User: The target is a phosphoglycolate phosphatase from an unclassified Syntrophorhabdus, and the binder is a 66-residue minibinder.

Target sequence: MRLRGVIFDLDGTLVNSLEDIADSMNSVLREHGFPTHGLMEYKAFVGRGMRNLVVRSLPEDARGETRIALCRDSLLKEYGMNCLKKTRAYEGITDLLEGLDKGKMERAVFSNKIDHLTKRIVEALFPGRRFPVVVGAGAGMPEKPDPTGVLSVARQLGIEPERLIYVGDSDVDMETAHNAGMYPAGALWGFRTEEELVAHGAKSLLGHPLDLLRIINEENRT

Starting binder: TAEELYAKLDELWRRHDRIDRRYERRAARRGPGGAADLQARKDEIRAALEEYWDLLAKAIDDDFGL

In silico complex, binder last:
Amino acid sequence: MRLRGVIFDLDGTLVNSLEDIADSMNSVLREHGFPTHGLMEYKAFVGRGMRNLVVRSLPEDARGETRIALCRDSLLKEYGMNCLKKTRAYEGITDLLEGLDKGKMERAVFSNKIDHLTKRIVEALFPGRRFPVVVGAGAGMPEKPDPTGVLSVARQLGIEPERLIYVGDSDVDMETAHNAGMYPAGALWGFRTEEELVAHGAKSLLGHPLDLLRIINEENRT
Amino acid sequence: TAEELYAKLDELWRRHDRIDRRYERRAARRGPGGAADLQARKDEIRAALEEYWDLLAKAIDDDFGL
């Protein structure tokens, strides 16, 4: 099958959002009197949605539902106000998007980040770039690794799942691609390890964004 | 509703971005002091954004029974 499009994760794939997420979560933890974390811990916490980030960040004995809700509310406000302070596209992403344009490859974004913030970040960091479909959490769809949302993205693009390559940086992305019948590609520049990506079904590993163009060309030579 | 709050947040961010571009152009020509009125407008919008984000957090909490 000839590949016709790419679905990108946002955090750890298109954009390096780790510091803004960490700064916001740490601000909330300090406000509520809890220990903060370093960036390496946040690499493990990000990817499965806002509630999961809060749960993972709280001490194990402080994970009652009321506490989770209060911290989540504080985090939504803090991060909603500050999501673009340090967040930038990864090196090579702009060149990749130009290459996809030249190759007439469709593209979309699918993220467990809240839908409004997903759209806001893509608009802010890729002004004038065409992303026909940008979908985050809370758009009436279950979160990753449930494939329902990403299959809706495929329908909106008008492309069969088996003709889509899914690029992400974590286990949840590889699981999502598998569950949707898409080509799973692991981004090594993001938050999680090569071992984790391989263990969860990465079919290709990308050391740099431009490696995606090589993979697409190789897959499409048949 | 959460949908109404998201629409209001989007409106406020778009307004902020338009004013911010005007601020950058004027500050580049006249220094930050020459764009102080635009900075004040940006600050007012940021205050409204904070209020609407707080309302959204409560609306989501109510919708999910948390």

What does the site look like?

Model: The binder's two helices meet a helical patch of the target, where L76, G80, M81, H116 and L117 lie among the charged R72, D73, K77 and R120. All the structures and outcomes here are computed predictions, not measurements.

User: Does the first trial, R46L/A57V, make the binder stick better?

Model: No, it makes predicted binding worse. In the binder's second helix, R46 originally rests against target M81, and A57 against D73. Both replacements are branched and hydrophobic, but the variant cannot be placed reliably, so neither can be singled out.

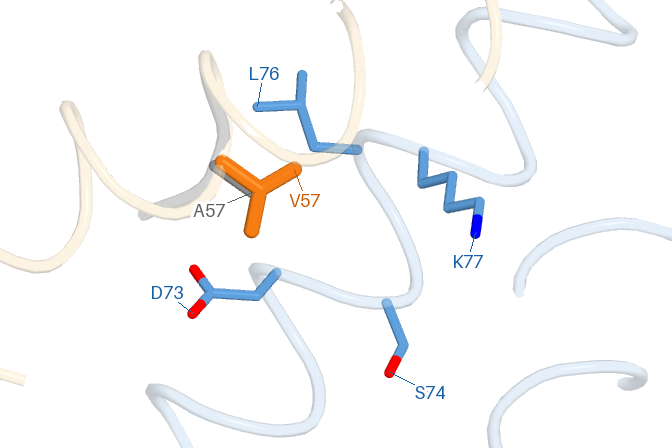
A57V laid onto the earlier pose near target D73 and K77, with the old side chain gray, the new one orange and target residues blue. Dashes in these pictures mark polar contacts in a single prediction; the text counts only contacts that most of the models share.

User: Does D10S/D54F bind less well than the current lead?

Model: Yes, less well by prediction. Binder D10, in the first helix, grazes target H116, while D54, in the second, lies against K77. Removing an acid beside that lysine may be costly, though the variant's position is too uncertain to tell.

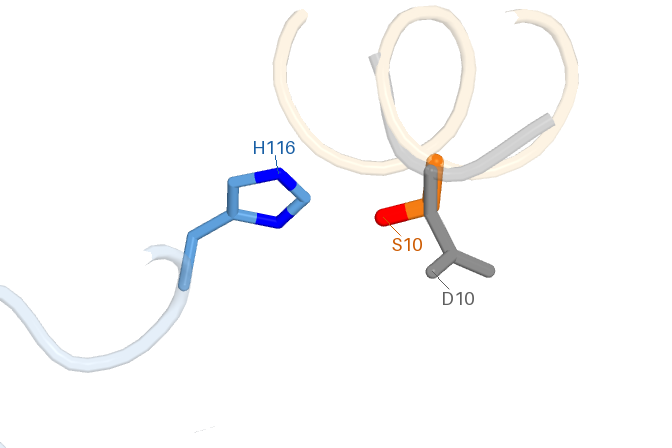
D10S laid onto the earlier pose beside target H116.

User: Should R46Y/I60F be considered a gain-of-binding variant?

Model: No, it is predicted to lose binding. Aromatic rings replace the binder's arginine at target M81 and a loop isoleucine that only brushes R72 and L76. No dependable arrangement emerges to explain the loss.

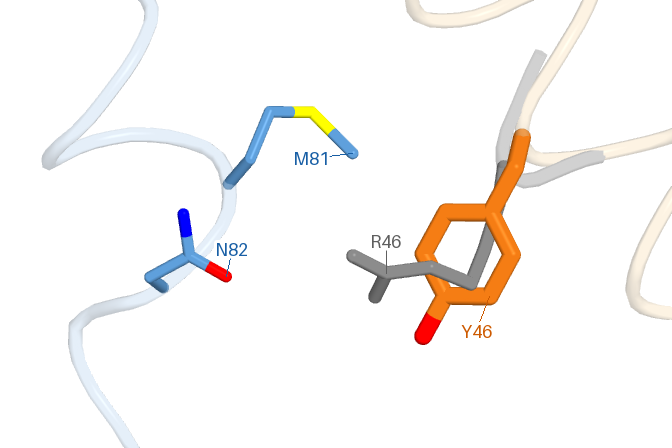
R46Y laid onto the earlier pose near target M81 and N82.

User: If we make A57E, do we lose affinity?

Model: Yes, predicted affinity falls. The new geometry is uncertain, but a longer, negative side chain beside target D73 could bring both crowding and repulsion.

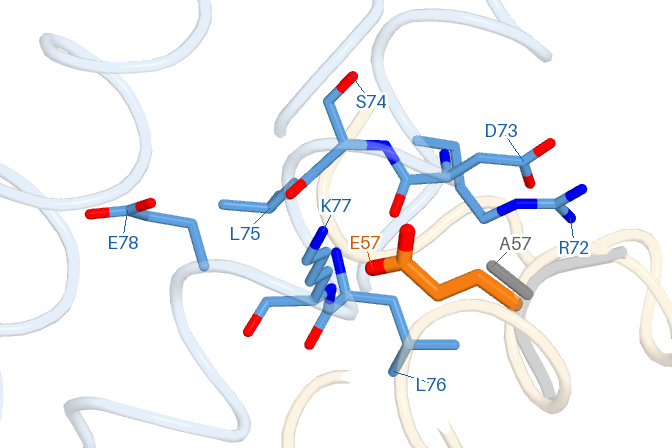
A57E laid onto the earlier pose along target R72 to E78.

User: Is E3L/R46L predicted to strengthen or weaken binding?

Model: To weaken it. Binder E3, in the first helix, has no lasting target contact to lose, which casts suspicion on replacing R46 at target M81. However, R46L is never tested alone, and this variant has no trustworthy placement.

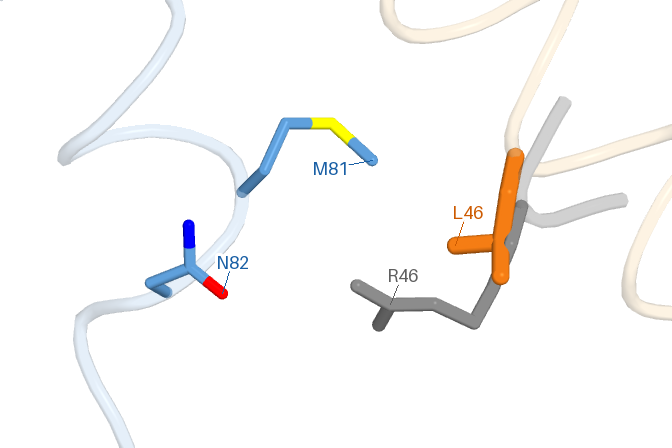
R46L near target M81 and N82.

User: Does L9E/L56F enhance binding?

Model: No, it reduces modelled binding. Binder L9, in the first helix, lightly touches target H116, and L56, in the second, skims L76. One gains charge and the other bulk, but how the variant sits is unresolved, and so is the cause. The starting design remains the current lead.

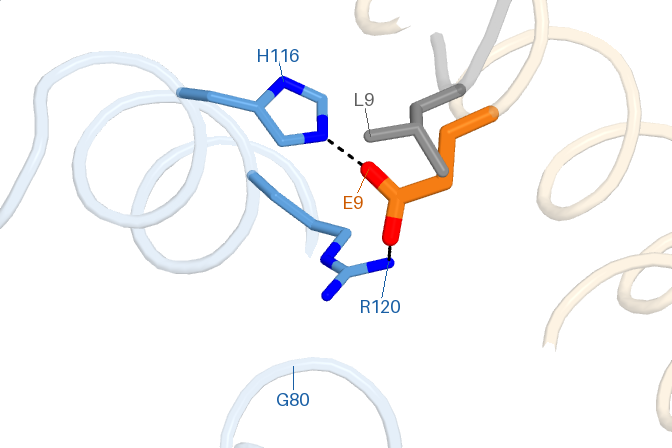
L9E near target G80, H116 and R120.

User: Does W53Y give a tighter grip on the target?

Model: Yes, it greatly improves predicted binding. In the second helix, W53 spreads across target L76, K77, G80, M81, H116 and L117. Tyrosine gives up L76 and L117, keeps the rest and hydrogen-bonds to H116. That histidine also gains a hydrogen bond from binder D10 and firmer contact with L9. A smaller ring with a polar tip seems to fit better, and W53Y is carried forward.

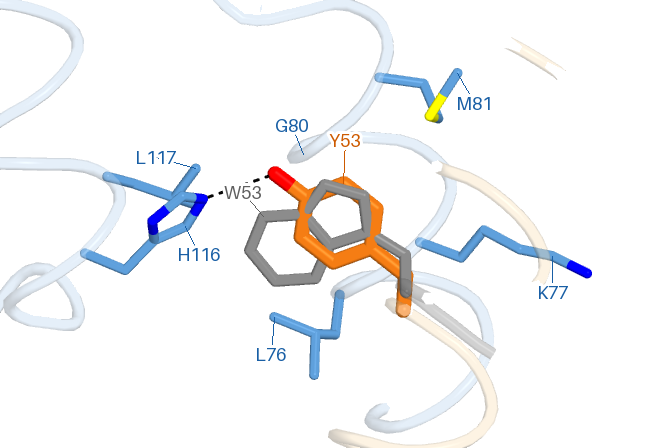
W53Y among target L76, K77, G80, M81, H116 and L117.

User: Does Y53F bind less well than the current lead?

Model: Yes, far less well in the prediction. Phenylalanine keeps the contacts with target K77, G80, M81 and H116, and even reaches L76, but cannot form the hydrogen bond to H116. Since only the hydroxyl is removed, that bond probably accounts for much of tyrosine's advantage.

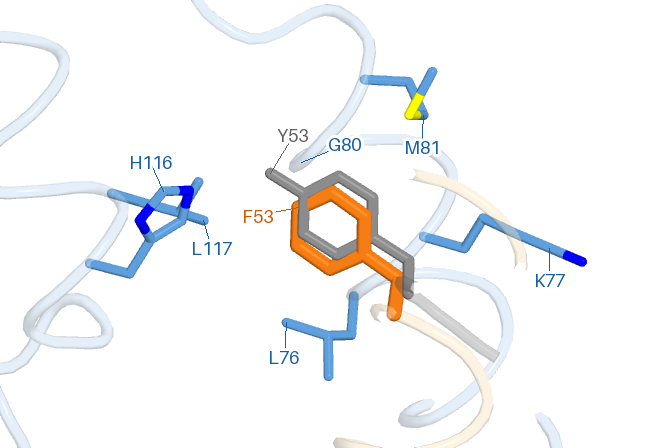
Y53F among target L76, K77, G80, M81 and H116.

User: Would R46E count as a gain in binding?

Model: No, it comes out as a predicted loss. In the current lead, R46 both leans on target M81 and hydrogen-bonds to its backbone. Glutamate still touches M81, but the bond disappears and the binder shifts. This suggests the position needs a hydrogen-bond donor, which arginine supplies.

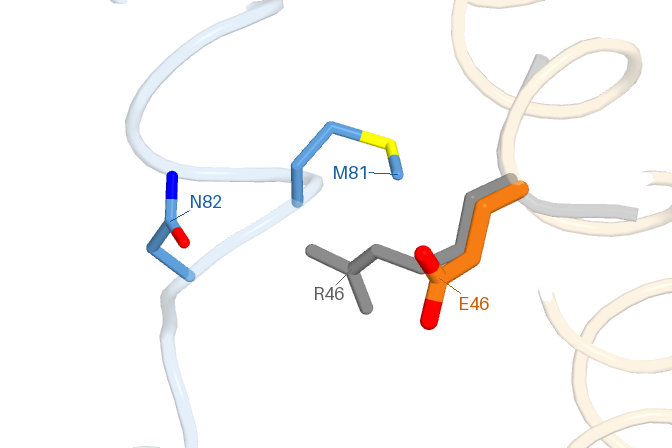
R46E beside target M81 and N82.

User: Do we give up affinity with L9F/I60Y?

Model: Yes, computed affinity falls sharply. F9 still meets target H116, and Y60 presses on R72 and I114, which isoleucine only brushes. The binder moves, gaining a Y53 hydrogen bond to the target's G80 backbone and an L66 contact with R51. But binder D10 loses its bond to H116, and E50 and D54 leave K77. The added bulk may buy new contacts at the expense of better ones.

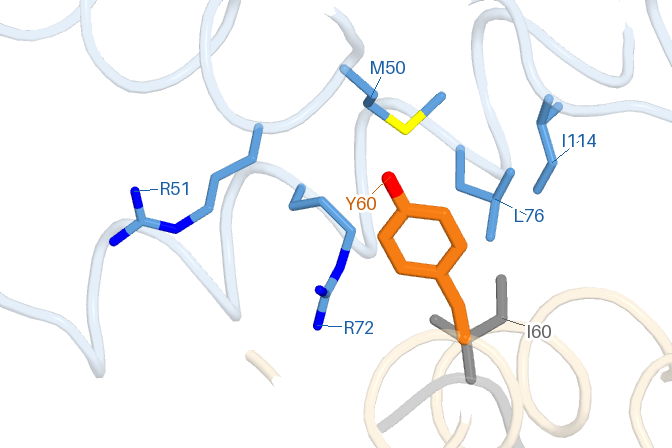
I60Y near target R72, L76 and I114.

User: Does Y53N/F64I strengthen or weaken binding?

Model: It is predicted to weaken it greatly. Asparagine can hydrogen-bond but lacks the reach and ring surface that Y53 offers target M81 and H116. That is a plausible cause, but loop residue F64, which grazes target A139, changes too, and the variant's contacts cannot be read reliably.

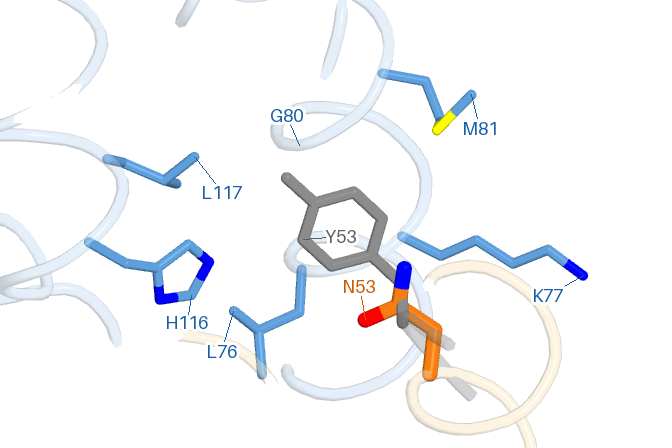
Y53N near target K77, G80, M81 and H116.

User: Is binding enhanced by L9Y?

Model: No, predicted binding is much reduced. Leucine fits against target H116, whereas the tyrosine variant has no clear placement. A large ring may crowd the spot where binder D10 and Y53 bond to that histidine, which would also fit the trial containing L9F.

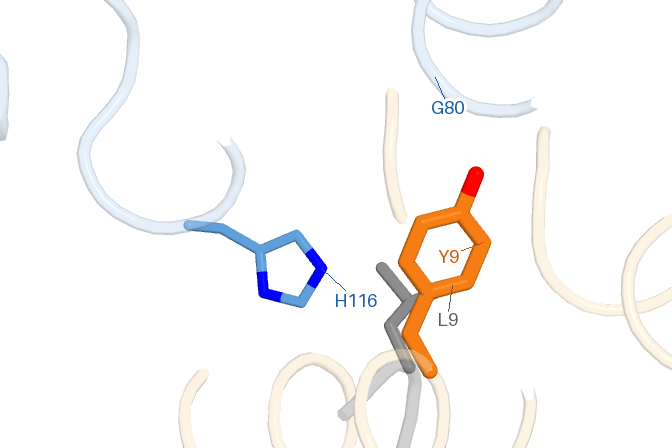
L9Y near target G80 and H116.

User: Does E50A/G65Q help the binder hold on?

Model: Yes, it improves predicted binding. In the second helix, A50 keeps glutamate's contact with target M81 but drops K77. In the binder's tail, G65 has no steady contact, whereas Q65 lies against target G47 and N112 and forms backbone-to-backbone hydrogen bonds with N112 and I114. Binder R46 also gains a bond to N82, and D62 a backbone bond with R72.

Glutamine, being less flexible than glycine, may help settle the tail, but neither change is tested alone. Both join W53Y in the current lead.

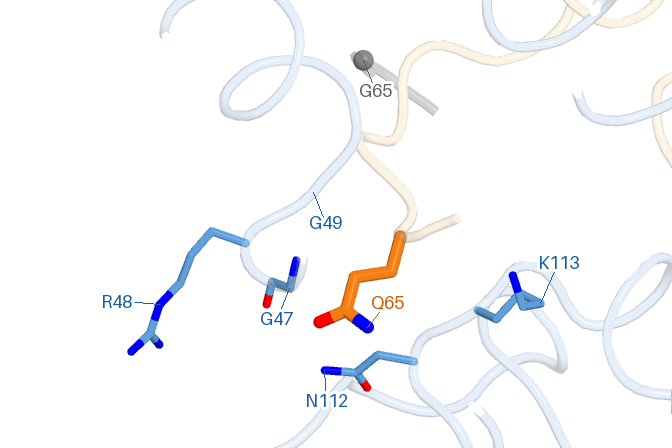
G65Q near target G47, N112 and K113, with the old binder laid onto the new pose.

User: Is A57I/D63L a weaker binder than the current lead?

Model: Yes, it is predicted to be far weaker. A57 sits against target D73 and makes a backbone hydrogen bond with R72. In the tail, D63 touches G49 and R51 and bonds to the backbone of M50 and R51. Isoleucine may be too bulky, and leucine's side chain cannot accept hydrogen bonds. With no credible placement for the variant, either could be responsible.

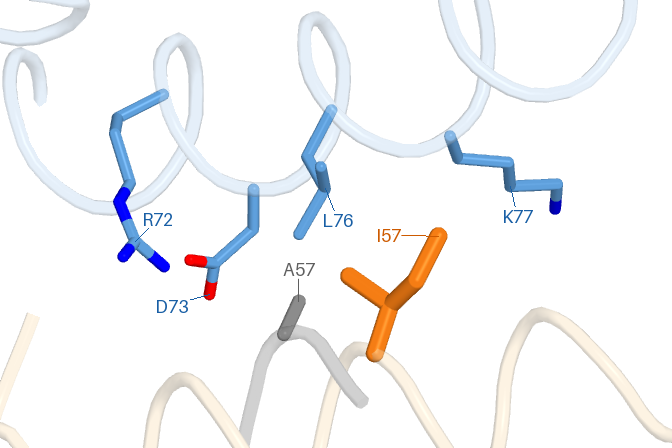
A57I laid onto the earlier pose near target R72, D73, L76 and K77.

User: Is A50Y a gain-of-binding change?

Model: No, it loses a great deal of predicted binding. Tyrosine adds target K77 to alanine's M81 contact, and binder Y53 reaches L76. Yet the tail loosens: D62 loses its bond with target R72, F64 its backbone pairing with M50, and Q65 its side contact with N112. Bulk in the helix apparently disturbs the fit farther along.

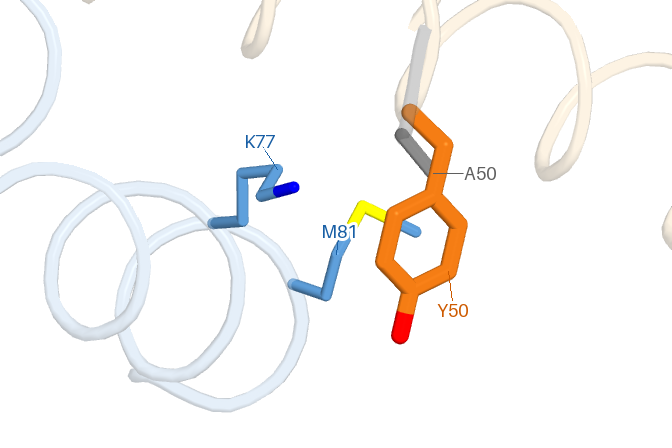
A50Y beside target K77 and M81.

User: Which design is best overall?

Model: The one carrying E50A/W53Y/G65Q. It is predicted to bind far better than the start, and its interface is modelled with confidence.

Final binder: TAEELYAKLDELWRRHDRIDRRYERRAARRGPGGAADLQARKDEIRAALAEYYDLLAKAIDDDFQL

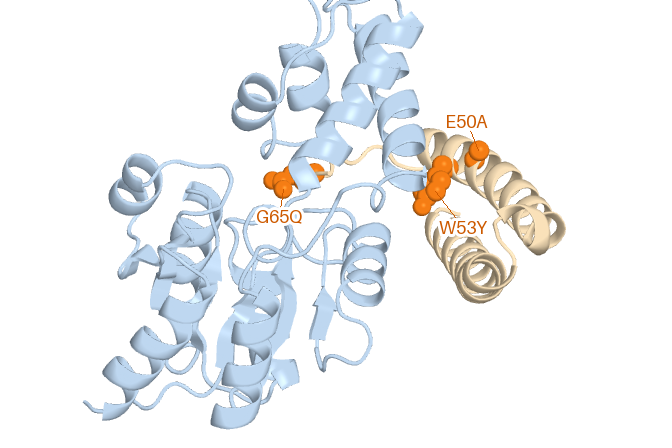
The final complex, with the target pale blue, the binder pale orange and the changed side chains as orange spheres.

User: What does this target want from a binder?

Model: The predictions favor tyrosine at binder position 53, with its ring against target K77, G80 and M81 and hydrogen bonds to H116 and the G80 backbone. Around it, they favor a donor at 46, such as arginine, for the target's M81 backbone and N82, leucine at 9, and small residues at 50 and 57.

The best model also pairs binder D10 with target H116, D17 with R120 and D54 with K77, while binder Y6, W13, L49 and L56 supply hydrophobic contact. Its tail, from D62 to L66, makes hydrogen bonds involving backbone atoms with target R72, M50, R51 and N112 to I114, and L66 nestles among target I21, M50, L75 and Y79. Most of these binder positions are not tested individually.

The predictions argue against removing the hydroxyl at 53, placing acids at 46 or 57, and putting large rings at 9 or 50. Extra contact appears to be a poor trade here when it costs a well-placed hydrogen bond.